The starting design was a 93-residue helical minibinder modelled against a DUF192 domain-containing protein from Nitrosomonadaceae.

Target sequence: MLRSLSIAIFVLLLPAQACADTPAPPPVITLRILDHTLTAEIAHTPAAREKGLMHRSALEQNRGMLFIFPTVDIYGMWMLNTAIPLSVAFLDEQGIILNIANMAPFSTVPHYSAKPAKYALEMNLGWFTEKGITVGHQAHGLDQAPVAE

Starting binder sequence: ELTKEEKKAIRDFLKMMGGLAKIIWSSHGFIMKAAVKKYKKAHPEENLSDEEATKKIKEIIHLIGEQYDKLREEHPDASEEELRKLFEELVNQ

Folding the sequences together gives this model.
Amino acid sequence: MLRSLSIAIFVLLLPAQACADTPAPPPVITLRILDHTLTAEIAHTPAAREKGLMHRSALEQNRGMLFIFPTVDIYGMWMLNTAIPLSVAFLDEQGIILNIANMAPFSTVPHYSAKPAKYALEMNLGWFTEKGITVGHQAHGLDQAPVAE
Amino acid sequence: ELTKEEKKAIRDFLKMMGGLAKIIWSSHGFIMKAAVKKYKKAHPEENLSDEEATKKIKEIIHLIGEQYDKLREEHPDASEEELRKLFEELVNQ
């Protein structure tokens, strides 16, 4: 007499324990200067401003970083741990370009805003010159920018 | 090559600001209004305007950046911590 024992093996598939430390992608903003459009990652928190573009190997064409400062002041910026050759445009509260500087990779010699600035826009080295952008031109789209922390 | 006066200015400034790391560890750097306020408070006998204090602070930070860049070039395998220690040794000689 064979007894058929049907053993229903209920295998509980536990979800793989996902490591929840994957950072959210940085917020971006679209800006326009003259007839040129760019996409900037937003650095509006102390941590994001401190990191900047450190440890990045490249920056895609027409992508940059918009630094949003909590106060209007003279700001100095440098290239600590920053391998990408960059140009920076310092902007007033209205988005008017106050000055533009070219920044050598890794240098800790600072580049200062010529006047009190609210924003700094970092792009690949030579991007502003290549586009015919200079002091007095305006970055449009800043009304969509978050408030600095 | 830093002069004795320049080394002293750097040492005094770093003490006022709370160390080298608080000055140069950030990619976006430096808020001038806060530094000017501290600098004028630390040097009341100089009776500096904001513009005069700003000029002095820019000169000191420029010296710090240049010397740090030279140390990095001379010690390409050094860590950031080792470079900070080398810089502190240089300005304390």
């Amino acid at each position: 007499m064979l007894r058929s024992l049907s053993i229903a093996i209920f295998v509980l598939l536990l979800p793989a324990q996902a490591c929840a430390d994957t950072p959210a992608p940085p917020p971006v903003i679209t800006l326009r200067i003259l007839d040129h459009t760019l996409t900037a990652e937003i650095a509006h928190t102390p941590a994001a401003r401190e990191k900047g573009l450190m440890h990045r190997s490249a920056l895609e064409q027409n992508r940059g970083m918009l630094f949003i400062f909590p106060t209007v002041d003279i700001y100095g910026m440098w290239m600590l741990n920053t391998a990408i050759p960059l140009s920076v445009a310092f902007l007033d509260e209205q988005g008017i370009i106050l000055n533009i500087a070219n920044m050598a990779p890794f240098s800790t010699v600072p580049h200062y805003s010529a006047k009190p600035a609210k924003y700094a826009l970092e792009m690949n080295l030579g991007w502003f010159t290549e586009k015919g952008i200079t002091v007095g031109h305006q970055a449009h789209g800043l009304d969509q920018a978050p408030v600095a922390e | 090559e830093l002069t004795k006066e320049e080394k002293k200015a750097i040492r005094d400034f770093l003490k006022m600001m709370g160390g080298l790391a608080k000055i140069i560890w950030s990619s976006h750097g430096f808020i001038m209004k806060a530094a000017v306020k501290k600098y004028k408070k630390a040097h009341p006998e100089e009776n500096l305007s904001d513009e005069e204090a700003t000029k002095k602070i820019k000169e000191i930070i420029h010296l710090i950046g240049e010397q740090y860049d030279k140390l990095r070039e001379e010690h390409p395998d050094a860590s950031e911590e080792e470079l900070r220690k080398l810089f502190e040794e240089l300005v304390n000689q």

All structures and changes in binding described here were predicted, and none was measured. The binder met the target in two main places. The end of helix 2, the following loop and the start of helix 3 (Trp25 to Lys33) ran along target residues Val72 to Leu80, largely through backbone hydrogen bonds. Within this stretch, binder Ser27 bonded to the target backbone from Arg49 to Gly52, and binder His28 lay against target Arg49, Phe67 and Met77. Helix 4 covered a second patch, target Phe106 to Tyr112, with binder Lys58, Ile61, Gly65, Tyr68, Asp69 and Arg72. Each variant was made from the best design so far and compared with it, and every mutation was in the binder.

Mutation of lysine 33 to isoleucine left the ranking about the same, and it was not kept. At the start of helix 3, the lysine side chain had bonded to the backbone of target Val72. Isoleucine lost that bond but retained the backbone bond and packing with target Asp73, suggesting that the lysine's amino group contributed little.

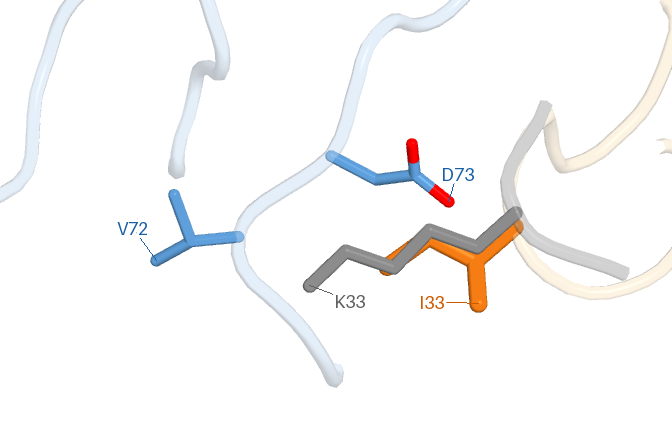
Lysine 33 to isoleucine, with the old side chain in gray, the new one in orange, and target Val72 and Asp73 in blue. In every panel, a dashed line is a polar contact in that particular model; the discussion ignores those that don't recur across predictions.

Changing lysine 58 to leucine gave a poorer predicted binder. The lysine, on helix 4, had rested against target Tyr112, where a long chain with a charged tip can suit an aromatic ring. The variant could not be placed reliably on the target, so the leucine's contacts were unknown.

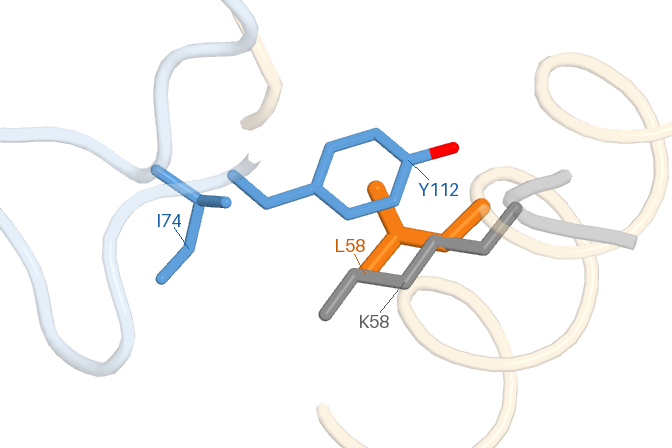
Lysine 58 to leucine, beside target Ile74 and Tyr112.

The variant carrying phenylalanine 30 to glutamate ranked lower. This loop residue had formed a main-chain hydrogen bond with target Gly76, and no dependable binding arrangement emerged after the mutation. Glutamate could in principle make the same bond, so its charge or the missing ring may have unsettled the loop.

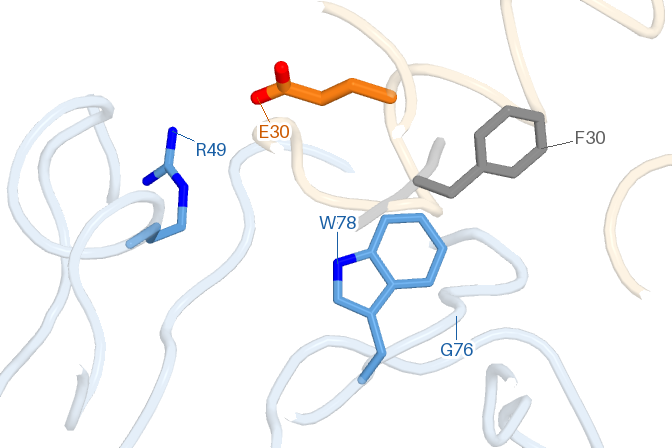
Phenylalanine 30 to glutamate, laid onto the earlier design's pose, with target Arg49, Gly76 and Trp78.

Mutating serine 26 to phenylalanine made no appreciable difference by the score, and serine stayed. At the end of helix 2, it had contacted target Glu50 and bonded through its backbone to target Trp78. Phenylalanine only grazed that tryptophan, and neighbouring binder Ser27 lost bonds to target Arg49, Glu50 and Gly52. The contacts did not explain why these losses were tolerated.

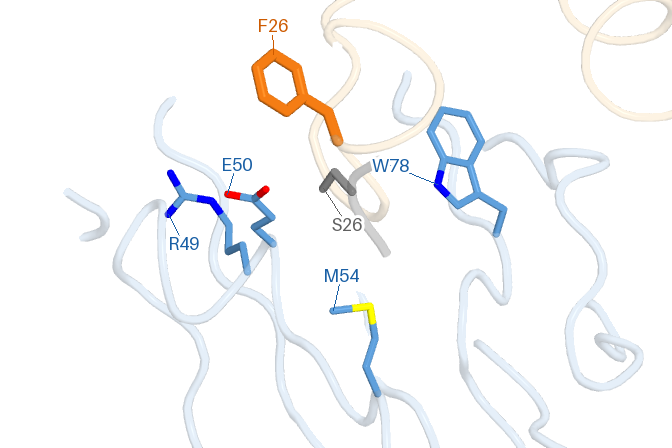
Serine 26 to phenylalanine, among target Arg49, Glu50, Met54 and Trp78.

With aspartate 69 changed to histidine, the design was predicted to bind more weakly. The aspartate on helix 4 had hydrogen-bonded to target Ser107 and Thr108, including the threonine's backbone. A compact carboxylate suits such a cluster of hydroxyl and amide donors. Histidine probably could not reproduce that fit, although its placement was uncertain.

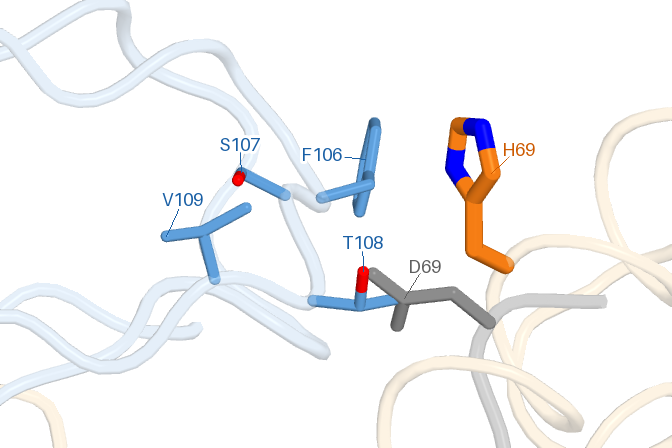
Aspartate 69 to histidine, facing target Phe106, Ser107, Thr108 and Val109.

A variant combining isoleucine 24 to valine with phenylalanine 30 to tyrosine ranked about level and was set aside. The binder shifted, and valine settled against target Trp78, which isoleucine had only brushed. Tyrosine lacked the main-chain bond to target Gly76 and merely skimmed target Thr71, Asp73 and Tyr75, while binder Ile31 lost its packing with target Tyr75. Gains and losses may have cancelled.

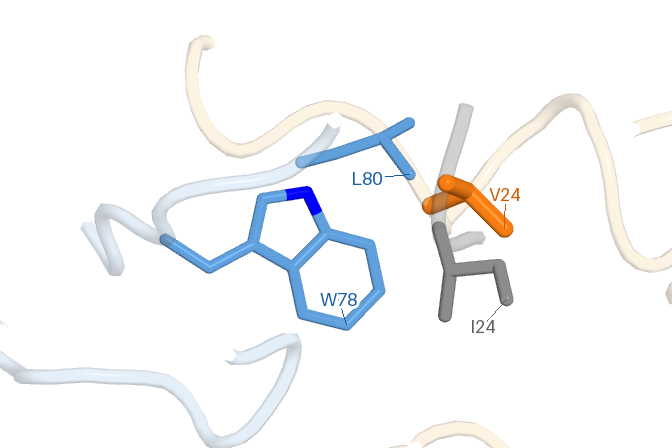
Isoleucine 24 to valine, near target Trp78 and Leu80.

Histidine 28 to aspartate ranked worse. The histidine ring had sat against target Arg49, Phe67 and Met77, whereas the variant had no well-defined position on the target. Despite the arginine, this site was substantially nonpolar, and partly burying a short, charged side chain there was probably costly.

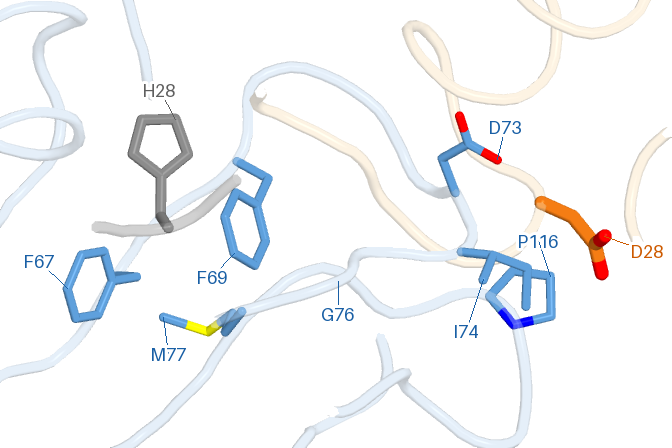
Histidine 28 to aspartate, superimposed on the earlier design's pose, with target residues including Phe67, Phe69 and Met77.

Together, glutamate 66 to lysine and aspartate 69 to arginine were inferior by the score. The glutamate had made only glancing contact with target Val109, so loss of the aspartate's bonds to target Ser107 and Thr108 was the likelier cause. However, the charge reversals were not tested separately, and the modelled complex was too uncertain to interpret.

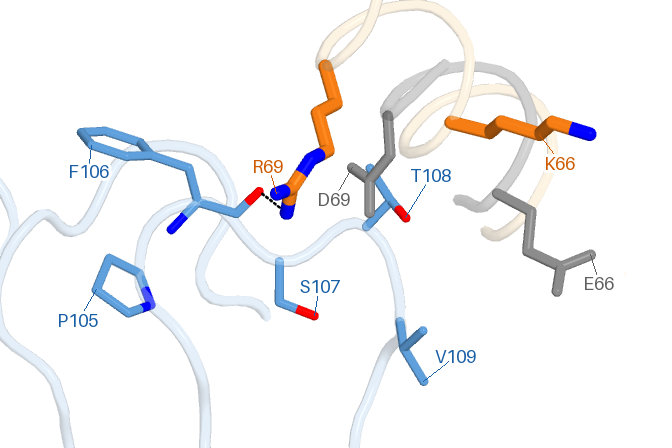
Glutamate 66 to lysine and aspartate 69 to arginine, along target Pro105 to Val109.

Pairing isoleucine 24 to leucine with tryptophan 25 to alanine gave a better predicted binder, which became the best design so far. Leucine packed against target Trp78, which isoleucine had scarcely reached. Alanine gave up the binder tryptophan's contact with target Leu80 and lay lightly against target Glu50 and Met54. As the binder shifted, its Gly29 gained a main-chain bond to target Gly76 and its Ile31 met target Asp73, although its Ser27 lost some bonds. Removing a bulky ring may have let helix 2 and the loop settle better, but neither mutation could be credited alone.

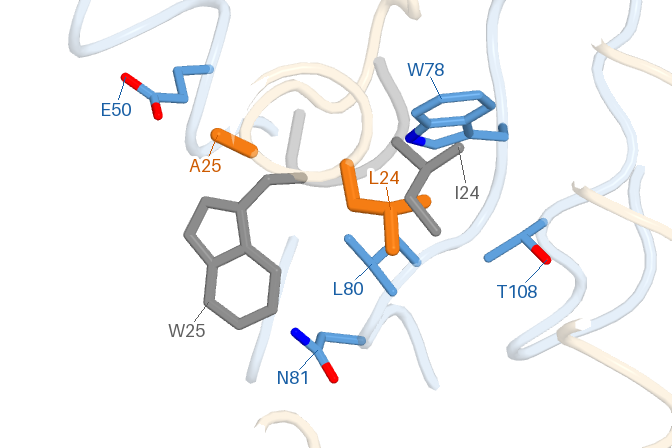
Isoleucine 24 to leucine and tryptophan 25 to alanine, with target Glu50, Trp78, Leu80, Asn81 and Thr108.

Isoleucine 23 to methionine, made together with leucine 24 to valine, ranked far lower. Both replaced residues had leaned on target Trp78, and the variant could not be docked with confidence. Valine had been tolerated at position 24 in another setting, so the cost may have come from methionine, from the changed surroundings, or from disturbing both contacts at once.

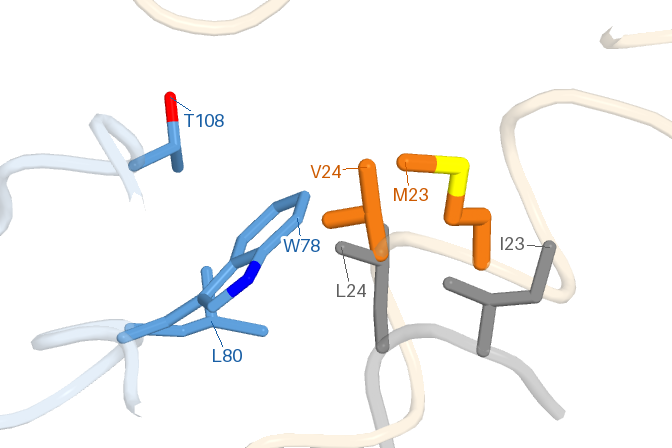
Isoleucine 23 to methionine and leucine 24 to valine, near target Trp78, Leu80 and Thr108.

The histidine 28 to phenylalanine variant was predicted to bind more tightly and was carried forward. Phenylalanine kept the contacts that histidine made in this design, with target Arg49, Phe69 and Met77, and added a main-chain bond to the methionine. Binder Arg72 also came to rest against target Phe106. A flat ring appeared to suit the site, with phenylalanine fitting better in this particular setting.

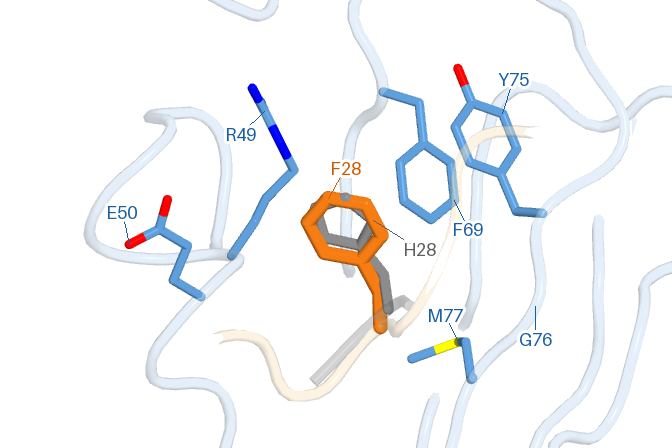
Histidine 28 to phenylalanine, with target residues including Arg49, Phe69 and Met77.

Mutation of aspartate 69 to leucine produced a far poorer predicted binder. Leucine touched target Thr108 but made none of the aspartate's hydrogen bonds to it or to target Ser107. Contacts also rearranged around helix 2, where binder Ala25 replaced Ser26 against target Glu50 and Trp78. Since leucine resembles aspartate in shape, the result pointed to a need for the carboxylate itself.

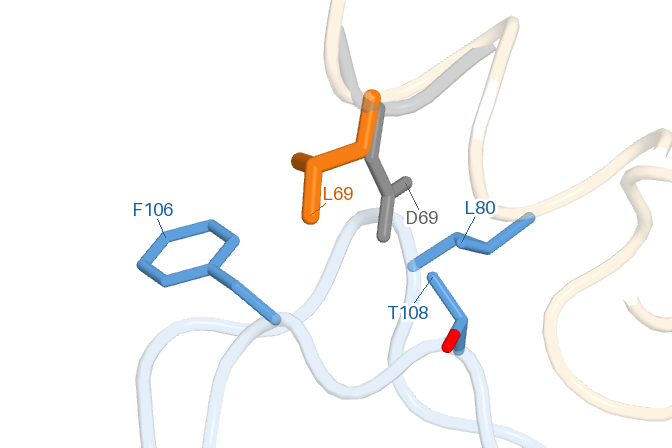
Aspartate 69 to leucine, with the old binder laid onto the new pose beside target Leu80, Phe106 and Thr108.

A variant with lysine 58 to glycine and glutamate 80 to valine ranked far worse. Glycine left almost no contact with target Tyr112, and valine, on helix 5, lost the glutamate's hydrogen bond to target Asn81. Glycine also tends to destabilize helices. Either mutation, or both, could have been responsible.

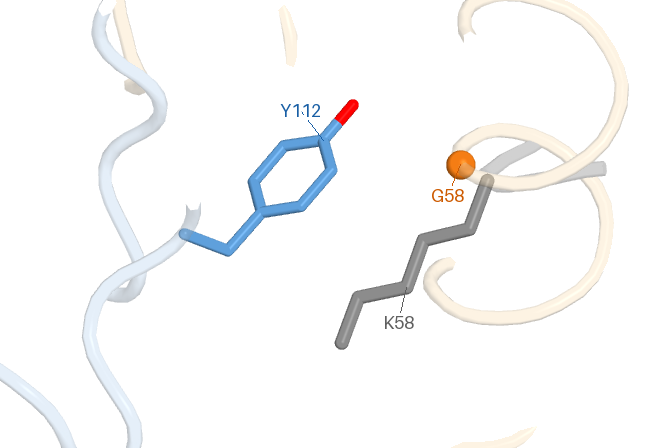
Lysine 58 to glycine, opposite target Tyr112.

Alanine 34 to proline combined with isoleucine 61 to leucine ranked higher, and both were kept. Proline lightly touched target Asp73, where alanine had made no consistent contact. Leucine only brushed target Pro110 and Tyr112, whereas isoleucine had packed against the former. Elsewhere, binder Ser27 regained its bond to target Gly52, and binder Phe28 reached target Phe67. The benefit may therefore have been indirect, perhaps from proline steadying the first turn of helix 3, but the mutations were not separated.

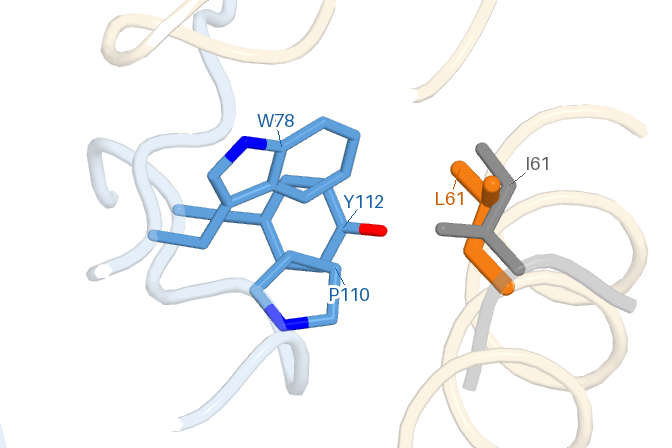
Isoleucine 61 to leucine, with target Trp78, Pro110 and Tyr112.

Changing lysine 58 to phenylalanine weakened predicted binding. The ring kept the contact with target Tyr112 and added one with target Ile74, but the loop lost its recent gains at target Gly52 and Phe67. Extra local packing may have come at the expense of the loop's fit. As with leucine, a hydrophobic side chain did not substitute for lysine.

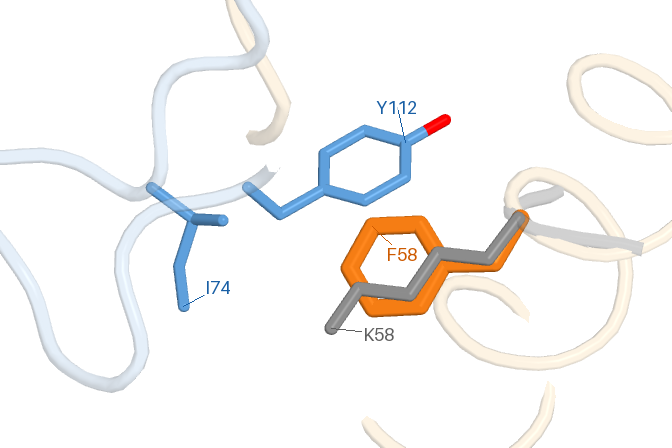
Lysine 58 to phenylalanine, beside target Ile74 and Tyr112.

Lysine 58 to leucine together with arginine 72 to alanine was far inferior by the score. The lysine had lain against target Tyr112 and the arginine had bonded to the backbone of target Phe106, but the variant yielded no trustworthy complex. The leucine alone had been unfavorable in an earlier design, and removing the arginine's hydrogen-bond donors plausibly added to the cost.

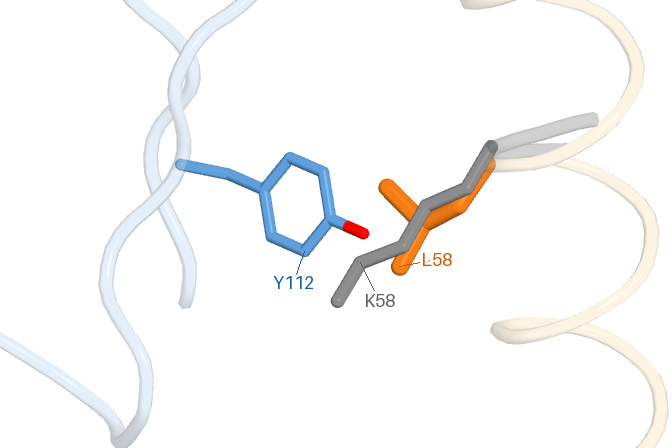
Lysine 58 to leucine, next to target Tyr112.

Returning phenylalanine 28 to histidine ranked better, giving a new best design so far. Histidine kept the packing with target Arg49, Phe67 and Met77 but not Phe69, and binder Ser27 lost a bond to the backbone of target Glu50. These contacts did not account for the gain. Binder Pro34 and Leu61 had been added since the opposite exchange, suggesting that the preferred ring depended on the surrounding design.

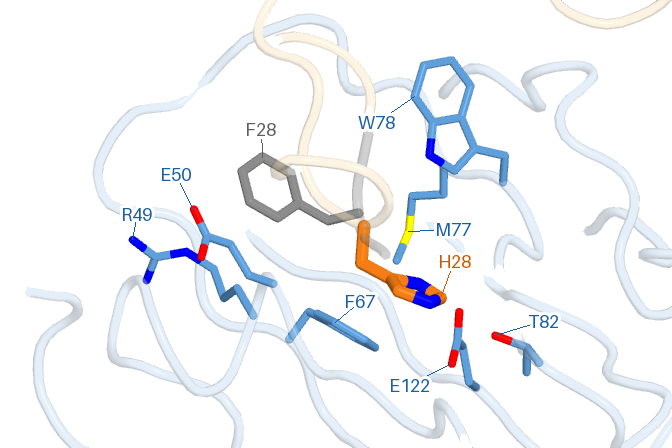
Phenylalanine 28 to histidine, with target residues including Arg49, Glu50, Phe67 and Met77.

The arginine 72 to glutamine variant was superior by the score and was retained. Glutamine preserved the hydrogen bond to the backbone of target Phe106 with a shorter, neutral side chain. Binder Leu24 exchanged its packing against target Trp78 for a backbone bond to it and a contact with target Thr108, while binder Ser26 packed against the tryptophan. A smaller donor may have allowed this adjustment without sacrificing the bond.

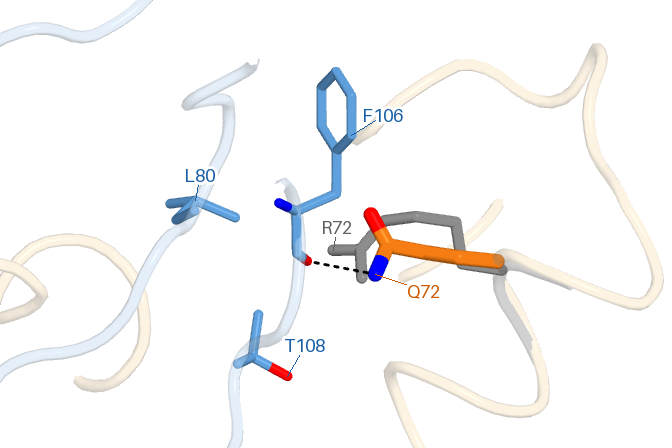
Arginine 72 to glutamine, near target Leu80, Phe106 and Thr108.

This last variant was the best overall. It ranked far higher than the starting design, and its interface was predicted with confidence. It carried isoleucine 24 to leucine, tryptophan 25 to alanine, alanine 34 to proline, isoleucine 61 to leucine and arginine 72 to glutamine.

Final binder sequence: ELTKEEKKAIRDFLKMMGGLAKILASSHGFIMKPAVKKYKKAHPEENLSDEEATKKIKEILHLIGEQYDKLQEEHPDASEEELRKLFEELVNQ

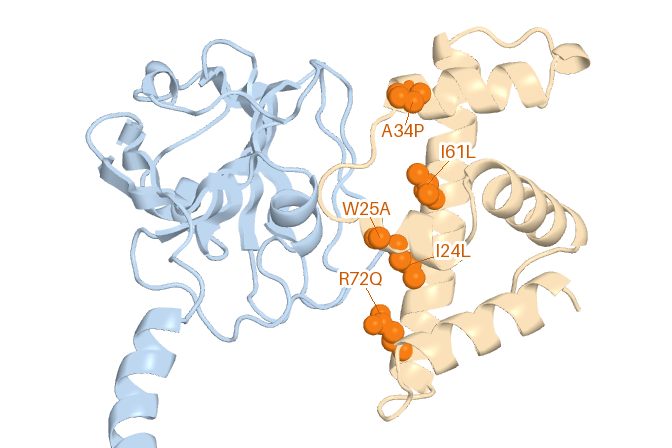
The final complex, with the target in pale blue, the binder in pale orange, and side chains that differ from the start as orange spheres.

Overall, the predictions favored a binder whose residues 24 to 33 ran along target Asp73 to Trp78, held by backbone hydrogen bonds and by packing from Phe30, Ile31 and Met32. Leucine at 24 with a small residue at 25 was favored as a pair, as was proline at 34 with leucine at 61. Position 28 called for a ring against target Arg49, Phe67 and Met77, and in the final model histidine there also bonded to the backbone of target Arg49 and Glu50. On helix 4, the predictions favored lysine at 58 against target Tyr112, aspartate at 69 for target Ser107 and Thr108, and a donor such as glutamine at 72 for the backbone of target Phe106. Binder positions 26 and 33 tolerated the substitutions tried. The predictions disfavored acidic residues at 28 or 30, every tested replacement of Lys58 or Asp69, and methionine at 23 combined with valine at 24.